A phenylalanine on a strand of the target, the TonB family C-terminal domain from Enterobacterales, marks the site where a 125-residue nanobody is modelled. Structures and outcomes alike are predictions from a structural model, plausible but never measured.

Target sequence: MSGHQGWQSEVHQRIAKTKRYPRAALRYRSTGVSHIKVVLDSRGQVIAASLLNSSGTKILDKEALATISRAAPFPTPPETLLVDGRVEFIAPIVFDTTSI

Starting nanobody: QVQLVESGGGSVQAGGSLRLSCAASGTTRSILLRGWFRQAPGKEREGVAALLTVLGSTYYADSVKGRFTVSLDNAKNTVYLQMNSLKPEDTALYYCAAKPLWLSPRYAFVGYDYWGQGTQVTVSA

Backbone model:
Amino acid sequence: MSGHQGWQSEVHQRIAKTKRYPRAALRYRSTGVSHIKVVLDSRGQVIAASLLNSSGTKILDKEALATISRAAPFPTPPETLLVDGRVEFIAPIVFDTTSI
Amino acid sequence: QVQLVESGGGSVQAGGSLRLSCAASGTTRSILLRGWFRQAPGKEREGVAALLTVLGSTYYADSVKGRFTVSLDNAKNTVYLQMNSLKPEDTALYYCAAKPLWLSPRYAFVGYDYWGQGTQVTVSA
Repeated sequence: MSGHQGWQSEVHQRIAKTKRYPRAALRYRSTGVSHIKVVLDSRGQVIAASLLNSSGTKILDKEALATISRAAPFPTPPETLLVDGRVEFIAPIVFDTTSI
Repeated sequence: QVQLVESGGGSVQAGGSLRLSCAASGTTRSILLRGWFRQAPGKEREGVAALLTVLGSTYYADSVKGRFTVSLDNAKNTVYLQMNSLKPEDTALYYCAAKPLWLSPRYAFVGYDYWGQGTQVTVSA
């Protein structure tokens, strides 16, 4: 009943849907995963996003951060996940040409 | 998607050791948390150990702390559960599981999306 798992699934789906593979990265078959630390307010707006772990490619890391910004507002966080009106999470932003 | 396959279960006498393995395949780069759960007959499934892959942080149930160790072999994409000083109370079907997001230690054993089929561990007195 917490809605915790449902909200996480919606966030994951929102990111996947919003992600765009940069044209330059596709041309050179660059792949990787960027890990982004995200802070949302109680309405799902992005307060902060920062690169926690690089994909190994600057272009992909920039797109990962852009993806988080474009995905806002995220689904409203359940009240049980909020600490001082905010939720912080780490998300993997995966760029893999075999899954296109 | 992510497929998880456990192995390494078996029977052992109390005080013994076993090492469980969980091989992952598929879109595994999207996974941040790899966990181990167990379920004894007539009991609810419970979290045992979890590993946050990006930071290497580990989390354990109180009942296994100091006896069980979770670790990751990145090259094989395989998570291990080293179980030492086993007790009859550790007898259960052990599952590995995975999820793509990390929130906080409070949720280390909650909200897993992918599950293996389980491997039996039996500890006799």

Numbering is sequential along each chain, with no antibody scheme. The phenylalanine is target F89, contacted by L101 and L103 of the binder's CDR3. Between them, W102 makes a backbone-to-backbone hydrogen bond with target I90. CDR3 also meets the target helix carrying Q5, Q8, V11 and H12, while CDR1 and CDR2 lie against the strands. Each variant is built on the best design so far, called the parent.

For the binder carrying L55P/D113I, predicted association with the target is on par with the parent. In CDR2, proline gives up the leucine's contact with target L52. In CDR3, isoleucine cannot keep the aspartate's hydrogen bond to target Q5 and only grazes S9 and H12. Neither original contact seems essential, but the pair offers no gain and is not kept.

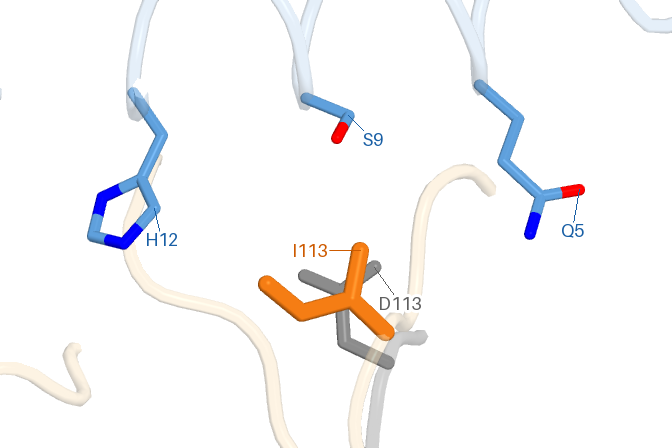
D113I near target Q5, S9 and H12, with the old side chain gray, the new one orange and target residues blue. Dashes in these pictures mark polar contacts in a single prediction; the text goes by what most predictions agree on, which may be fewer bonds.

In silico, the L101V/Y107Q variant's affinity declines relative to the parent. The shorter valine keeps target Q8 and F89 but trades V11 for H12. Glutamine hydrogen-bonds to target H4, while giving up the tyrosine's contact with L81 and its bond to the T80 backbone. Reduced nonpolar contact at either position could account for the decline.

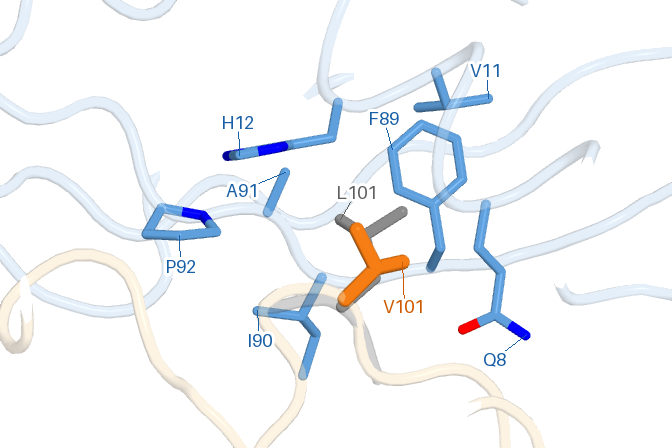
L101V among target Q8, V11, H12 and F89.

P100H: a far better binder, by prediction. This CDR3 position rests against target H12 both before and after, and no new contact appears, so the contacts do not explain the size of the gain. Histidine may suit the neighboring imidazole better, or removing proline may relax the loop. P100H is carried forward.

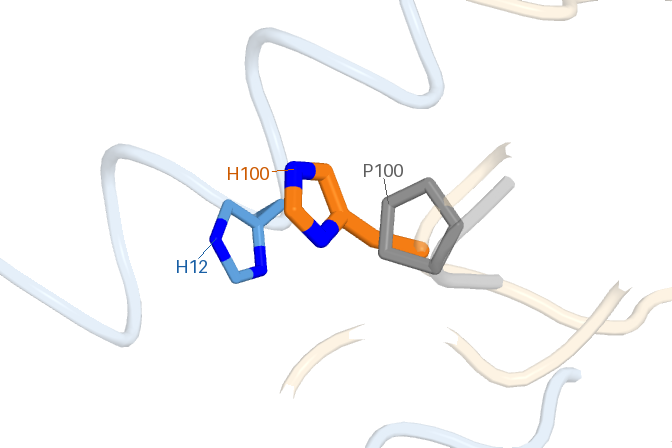
P100H beside target H12.

S30K makes predicted binding much weaker. In CDR1, serine and lysine alike only skim target H12, P92 and V94, which leaves no clear cause. One possibility is that a long, charged side chain is hard to accommodate at this edge of the interface.

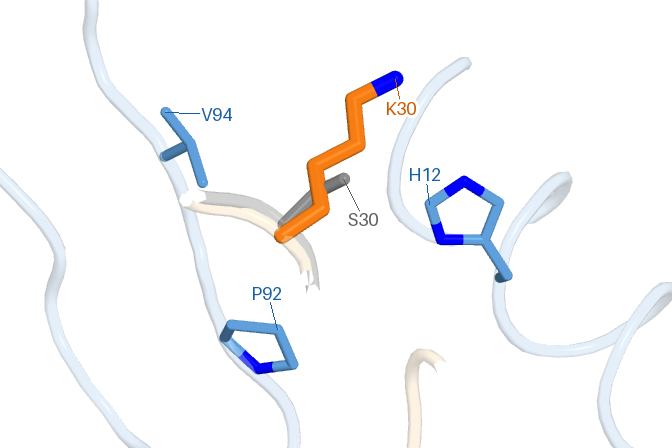
S30K near target H12, P92 and V94.

The replacement is K99L, and the computed verdict is destabilizing for binding. The CDR3 lysine donates a hydrogen bond to target Q8, whereas leucine has no side-chain donor and scarcely reaches that residue. The missing polar contact is the likely cost.

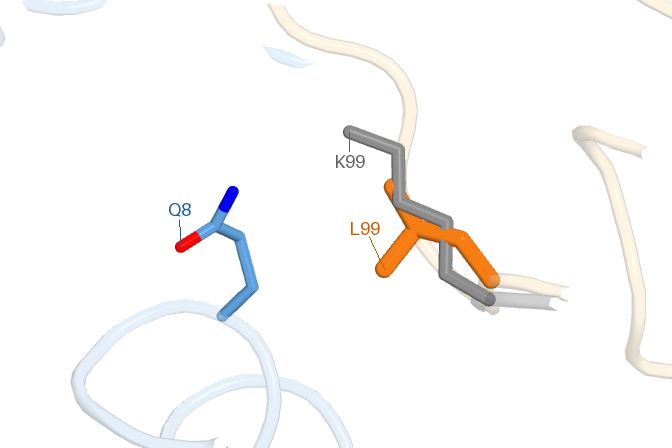
K99L beside target Q8.

With Y107W, modelled association is favored over the parent. The tyrosine hydrogen-bonds to the backbone of target T80 and leans on L81; tryptophan drops the bond and lies against both residues. Its broader ring may cover this helical patch well enough to outweigh the loss. Y107W joins P100H in the parent.

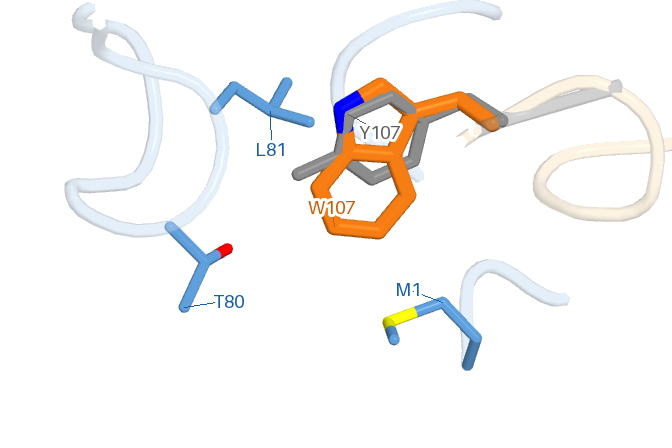
Y107W with target M1, T80 and L81.

The Y112F variant's computed affinity is level with the parent's. This CDR3 tyrosine has no lasting contact with the target, and phenylalanine merely brushes target Q5. The hydroxyl appears to matter little, and the parent keeps Y112.

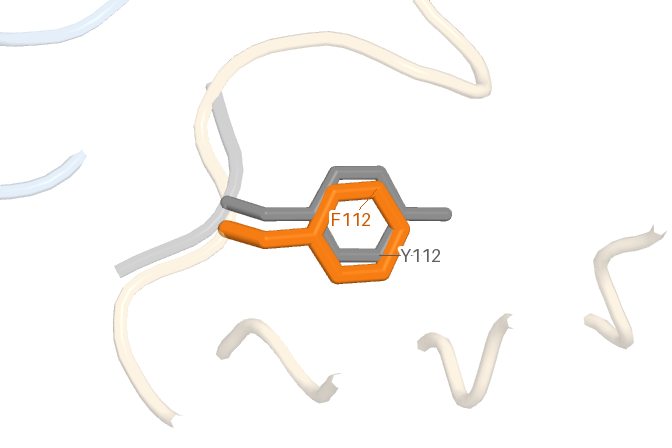
Y112F, with no target residue close enough to be drawn.

L101W/L103I: a far worse binder in the model. W101 retains the leucine's target partners Q8, V11, F89 and A91 and adds H12, I15 and P92, while I103 exchanges target L81 for W7. Elsewhere, binder L32 loses target A91 and P92, and binder K99 loses its bond to Q8. The bulky indole may gain contacts at its neighbors' expense, though the branched isoleucine could also be responsible.

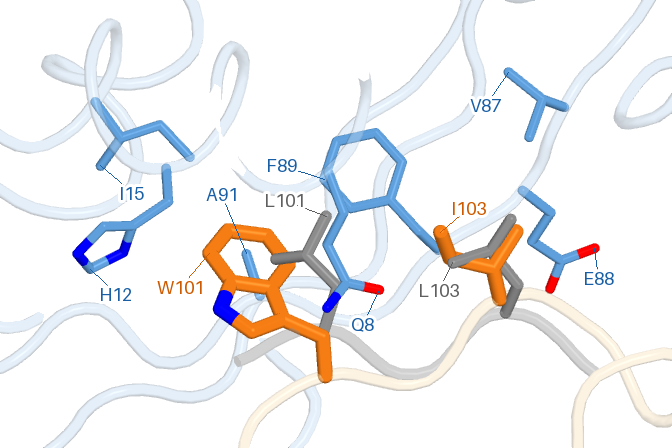
L101W/L103I among target Q8, H12, I15, F89 and A91.

L32Q/L101W is expected to make binding much weaker. The CDR1 leucine spans target H35, I90, A91 and P92; glutamine keeps only I90, adding a hydrogen bond to its backbone. W101 again spreads across helix and strand, but binder K99 loses its bond to target Q8 and binder H100 comes away from H12. Both variants containing W101 fare badly, which suggests crowding, although neither tests it alone.

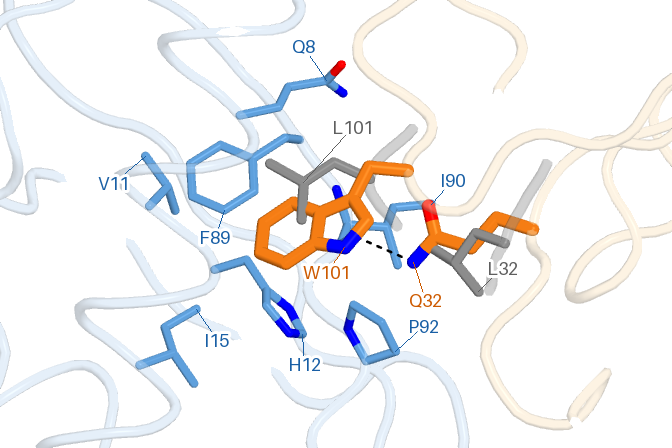
L32Q/L101W with target Q8, H12, F89, I90 and P92.

For S30Y, the predicted verdict is strongly destabilizing for binding. Where serine makes only glancing contact, tyrosine settles against target H12 and V94 and hydrogen-bonds to K19. Meanwhile CDR3 loses the bonds from K99 to target Q8 and from H100 to target H12, and W107 leaves target T80. A large residue here seems to disturb the seating of the neighboring loop.

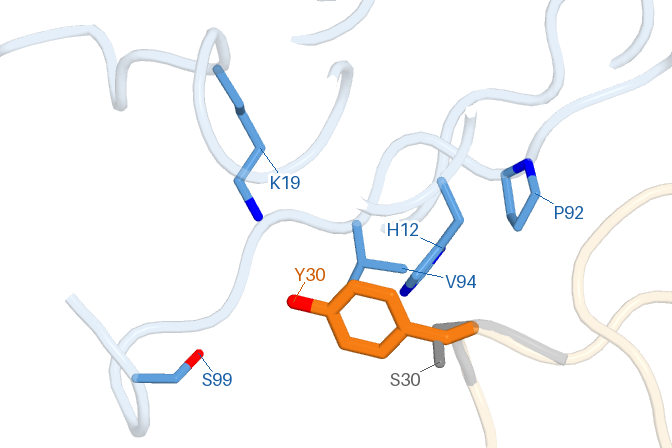
S30Y near target H12, K19, P92 and V94.

For the binder carrying G111P/D113S, computed association is strongly disfavored relative to the parent. Both CDR3 positions touch the target only lightly before and after. The clearer losses lie nearby: binder K99 and the V110 backbone stop bonding to target Q8, and W107 slips off target T80. Proline may forbid a loop shape that glycine allows, but the two replacements are not separated here.

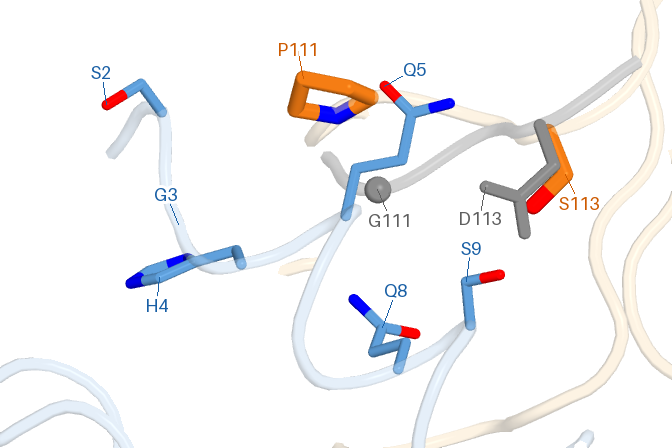
G111P/D113S beside target H4, Q5, Q8 and S9.

In silico, the L103N variant's affinity falls far below the parent's. Leucine bridges target Q8, L81 and F89, while asparagine reaches only F89, and CDR3 hydrogen bonds to target Q8 and H12 disappear too. A polar amide is probably a poor match for this largely nonpolar patch.

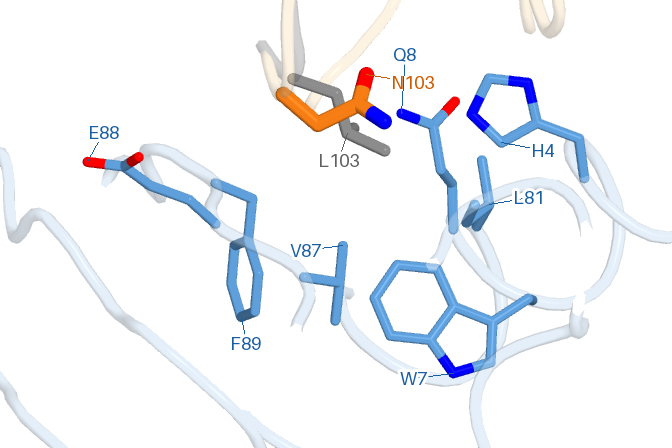
L103N among target W7, Q8, L81 and F89.

V110D/D113S: a better predicted binder. V110 bonds to target Q8 through its backbone, whereas D110 lies against target H4 and hydrogen-bonds to it. S113 bonds to target Q5, where this parent's aspartate only skims H4 and S9. Either new polar contact could contribute, and both replacements are carried forward. Since D113S is tolerated here, proline becomes the likelier cause of the G111P/D113S result.

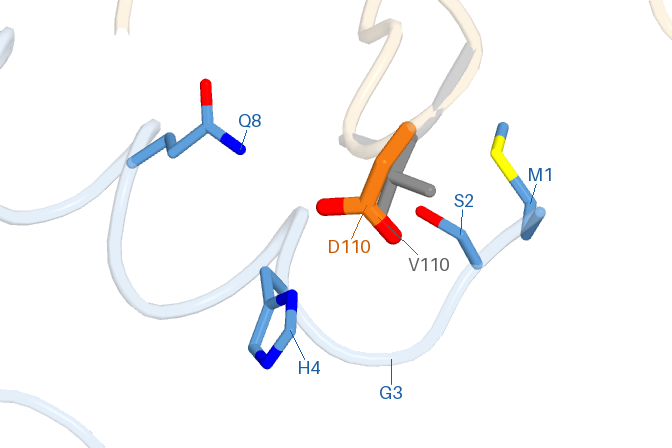
V110D near target S2, G3, H4 and Q8.

L103A makes modelled binding much weaker. A methyl group hardly reaches target L81 and F89, and the leucine's contact with Q8 is gone. Binder L32 also loses target H35 and A91, and K99 its bond to target Q8. Alanine is nonpolar, so the position appears to need bulk as well as hydrophobicity.

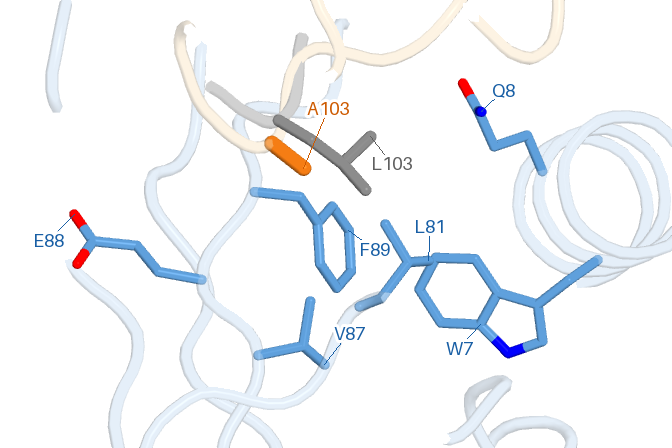
L103A with target Q8, L81, E88 and F89.

The replacement D110G is computed to be destabilizing for binding. Glycine gives up the aspartate's hydrogen bond and close contact with target H4, and binder K99 again releases target Q8. This supports a contribution from the D110 side chain, although added backbone flexibility could play a part.

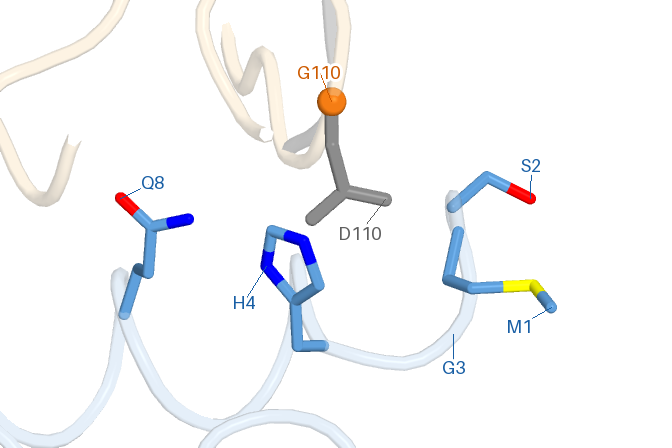
D110G near target H4 and Q8.

With S30R, predicted association is disfavored relative to the parent. Arginine makes fuller contact with target H12 and V94 than serine does, but brings its positive charge close to target K19. Repulsion may contribute, yet neutral tyrosine also loses, so a preference for a small residue better fits all three replacements at this position.

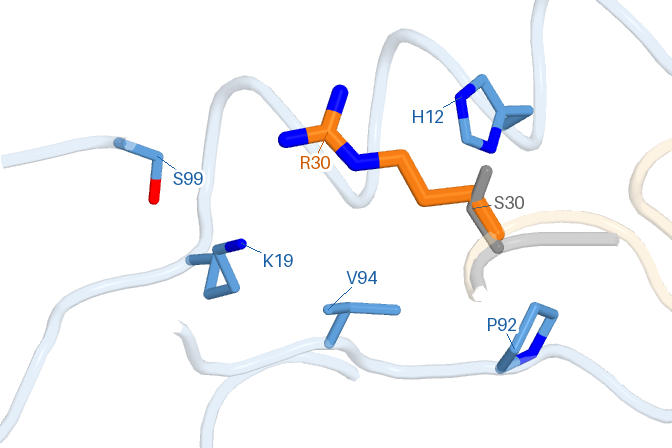
S30R beside target H12, K19, P92 and V94.

The K99G variant's modelled affinity declines from the parent's. Removing the side chain removes the hydrogen bond to target Q8 and leaves no persistent contact. Glycine and leucine differ greatly in size but give the same outcome, pointing to the lysine's amino group as the useful feature.

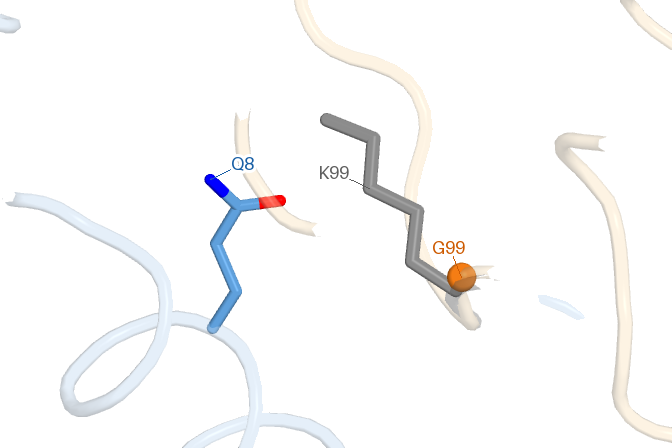
K99G near target Q8.

L103G/D110G: a far worse binder, as computed. Neither glycine holds on to the target, so position 103 loses target Q8, L81 and F89, and position 110 loses H4. The nanobody shifts on the site, and some CDR1 and CDR2 contacts with the strands go as well. This agrees with the losses predicted when either position is trimmed alone.

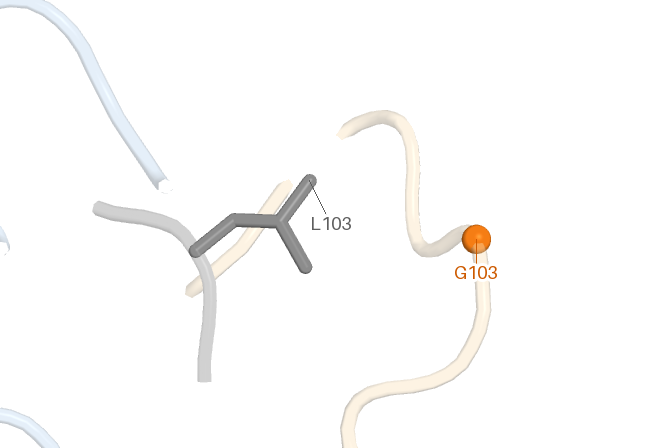
L103G, with the old binder laid onto the new pose and no target residue close enough to be drawn.

S113L leaves predicted binding about the same. Leucine rests against target Q5 in place of the serine's hydrogen bond, and binder L103 loses contact with target F89 at no evident net cost. Position 113 seems to accept polar and nonpolar residues alike. The parent keeps serine.

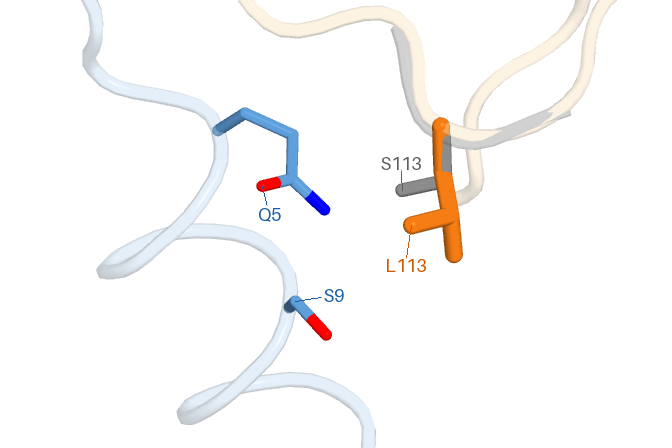
S113L beside target Q5 and S9.

The best design overall carries P100H/Y107W/V110D/D113S, all in CDR3. It is predicted to bind far better than the starting nanobody, and its interface is modelled with confidence.

Final sequence: QVQLVESGGGSVQAGGSLRLSCAASGTTRSILLRGWFRQAPGKEREGVAALLTVLGSTYYADSVKGRFTVSLDNAKNTVYLQMNSLKPEDTALYYCAAKHLWLSPRWAFDGYSYWGQGTQVTVSA

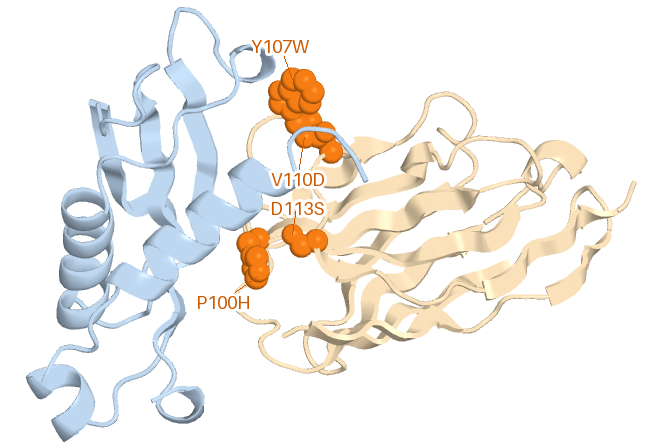
The whole final complex, with the target pale blue, the binder pale orange and the side chains that differ from the start as orange spheres.

For this target, the predictions favor a CDR3 with leucines at 101 and 103, covering target Q8, V11, L81, F89 and A91 on either side of the backbone bond from W102 to target I90. Around that core they favor histidine at 100 against target H12, tryptophan at 107 against target L81, lysine at 99 to bond with target Q8, and aspartate at 110 to bond with target H4. On the strands, binder L32 and V54 supply nonpolar contact and R29 forms a salt bridge with target D96, though none of these is tested alone. Binder positions 112 and 113 appear more permissive.

The predictions argue against a smaller or polar residue at binder position 103, a large one at 30, and removal of the hydrogen-bonding side chains at 99 and 110. Tryptophan at 101 and proline at 111 also look unfavorable, on the evidence of paired replacements only. Extra contacts from a bulky side chain bring no predicted benefit when CDR3 loses its hydrogen bonds to the target helix in exchange.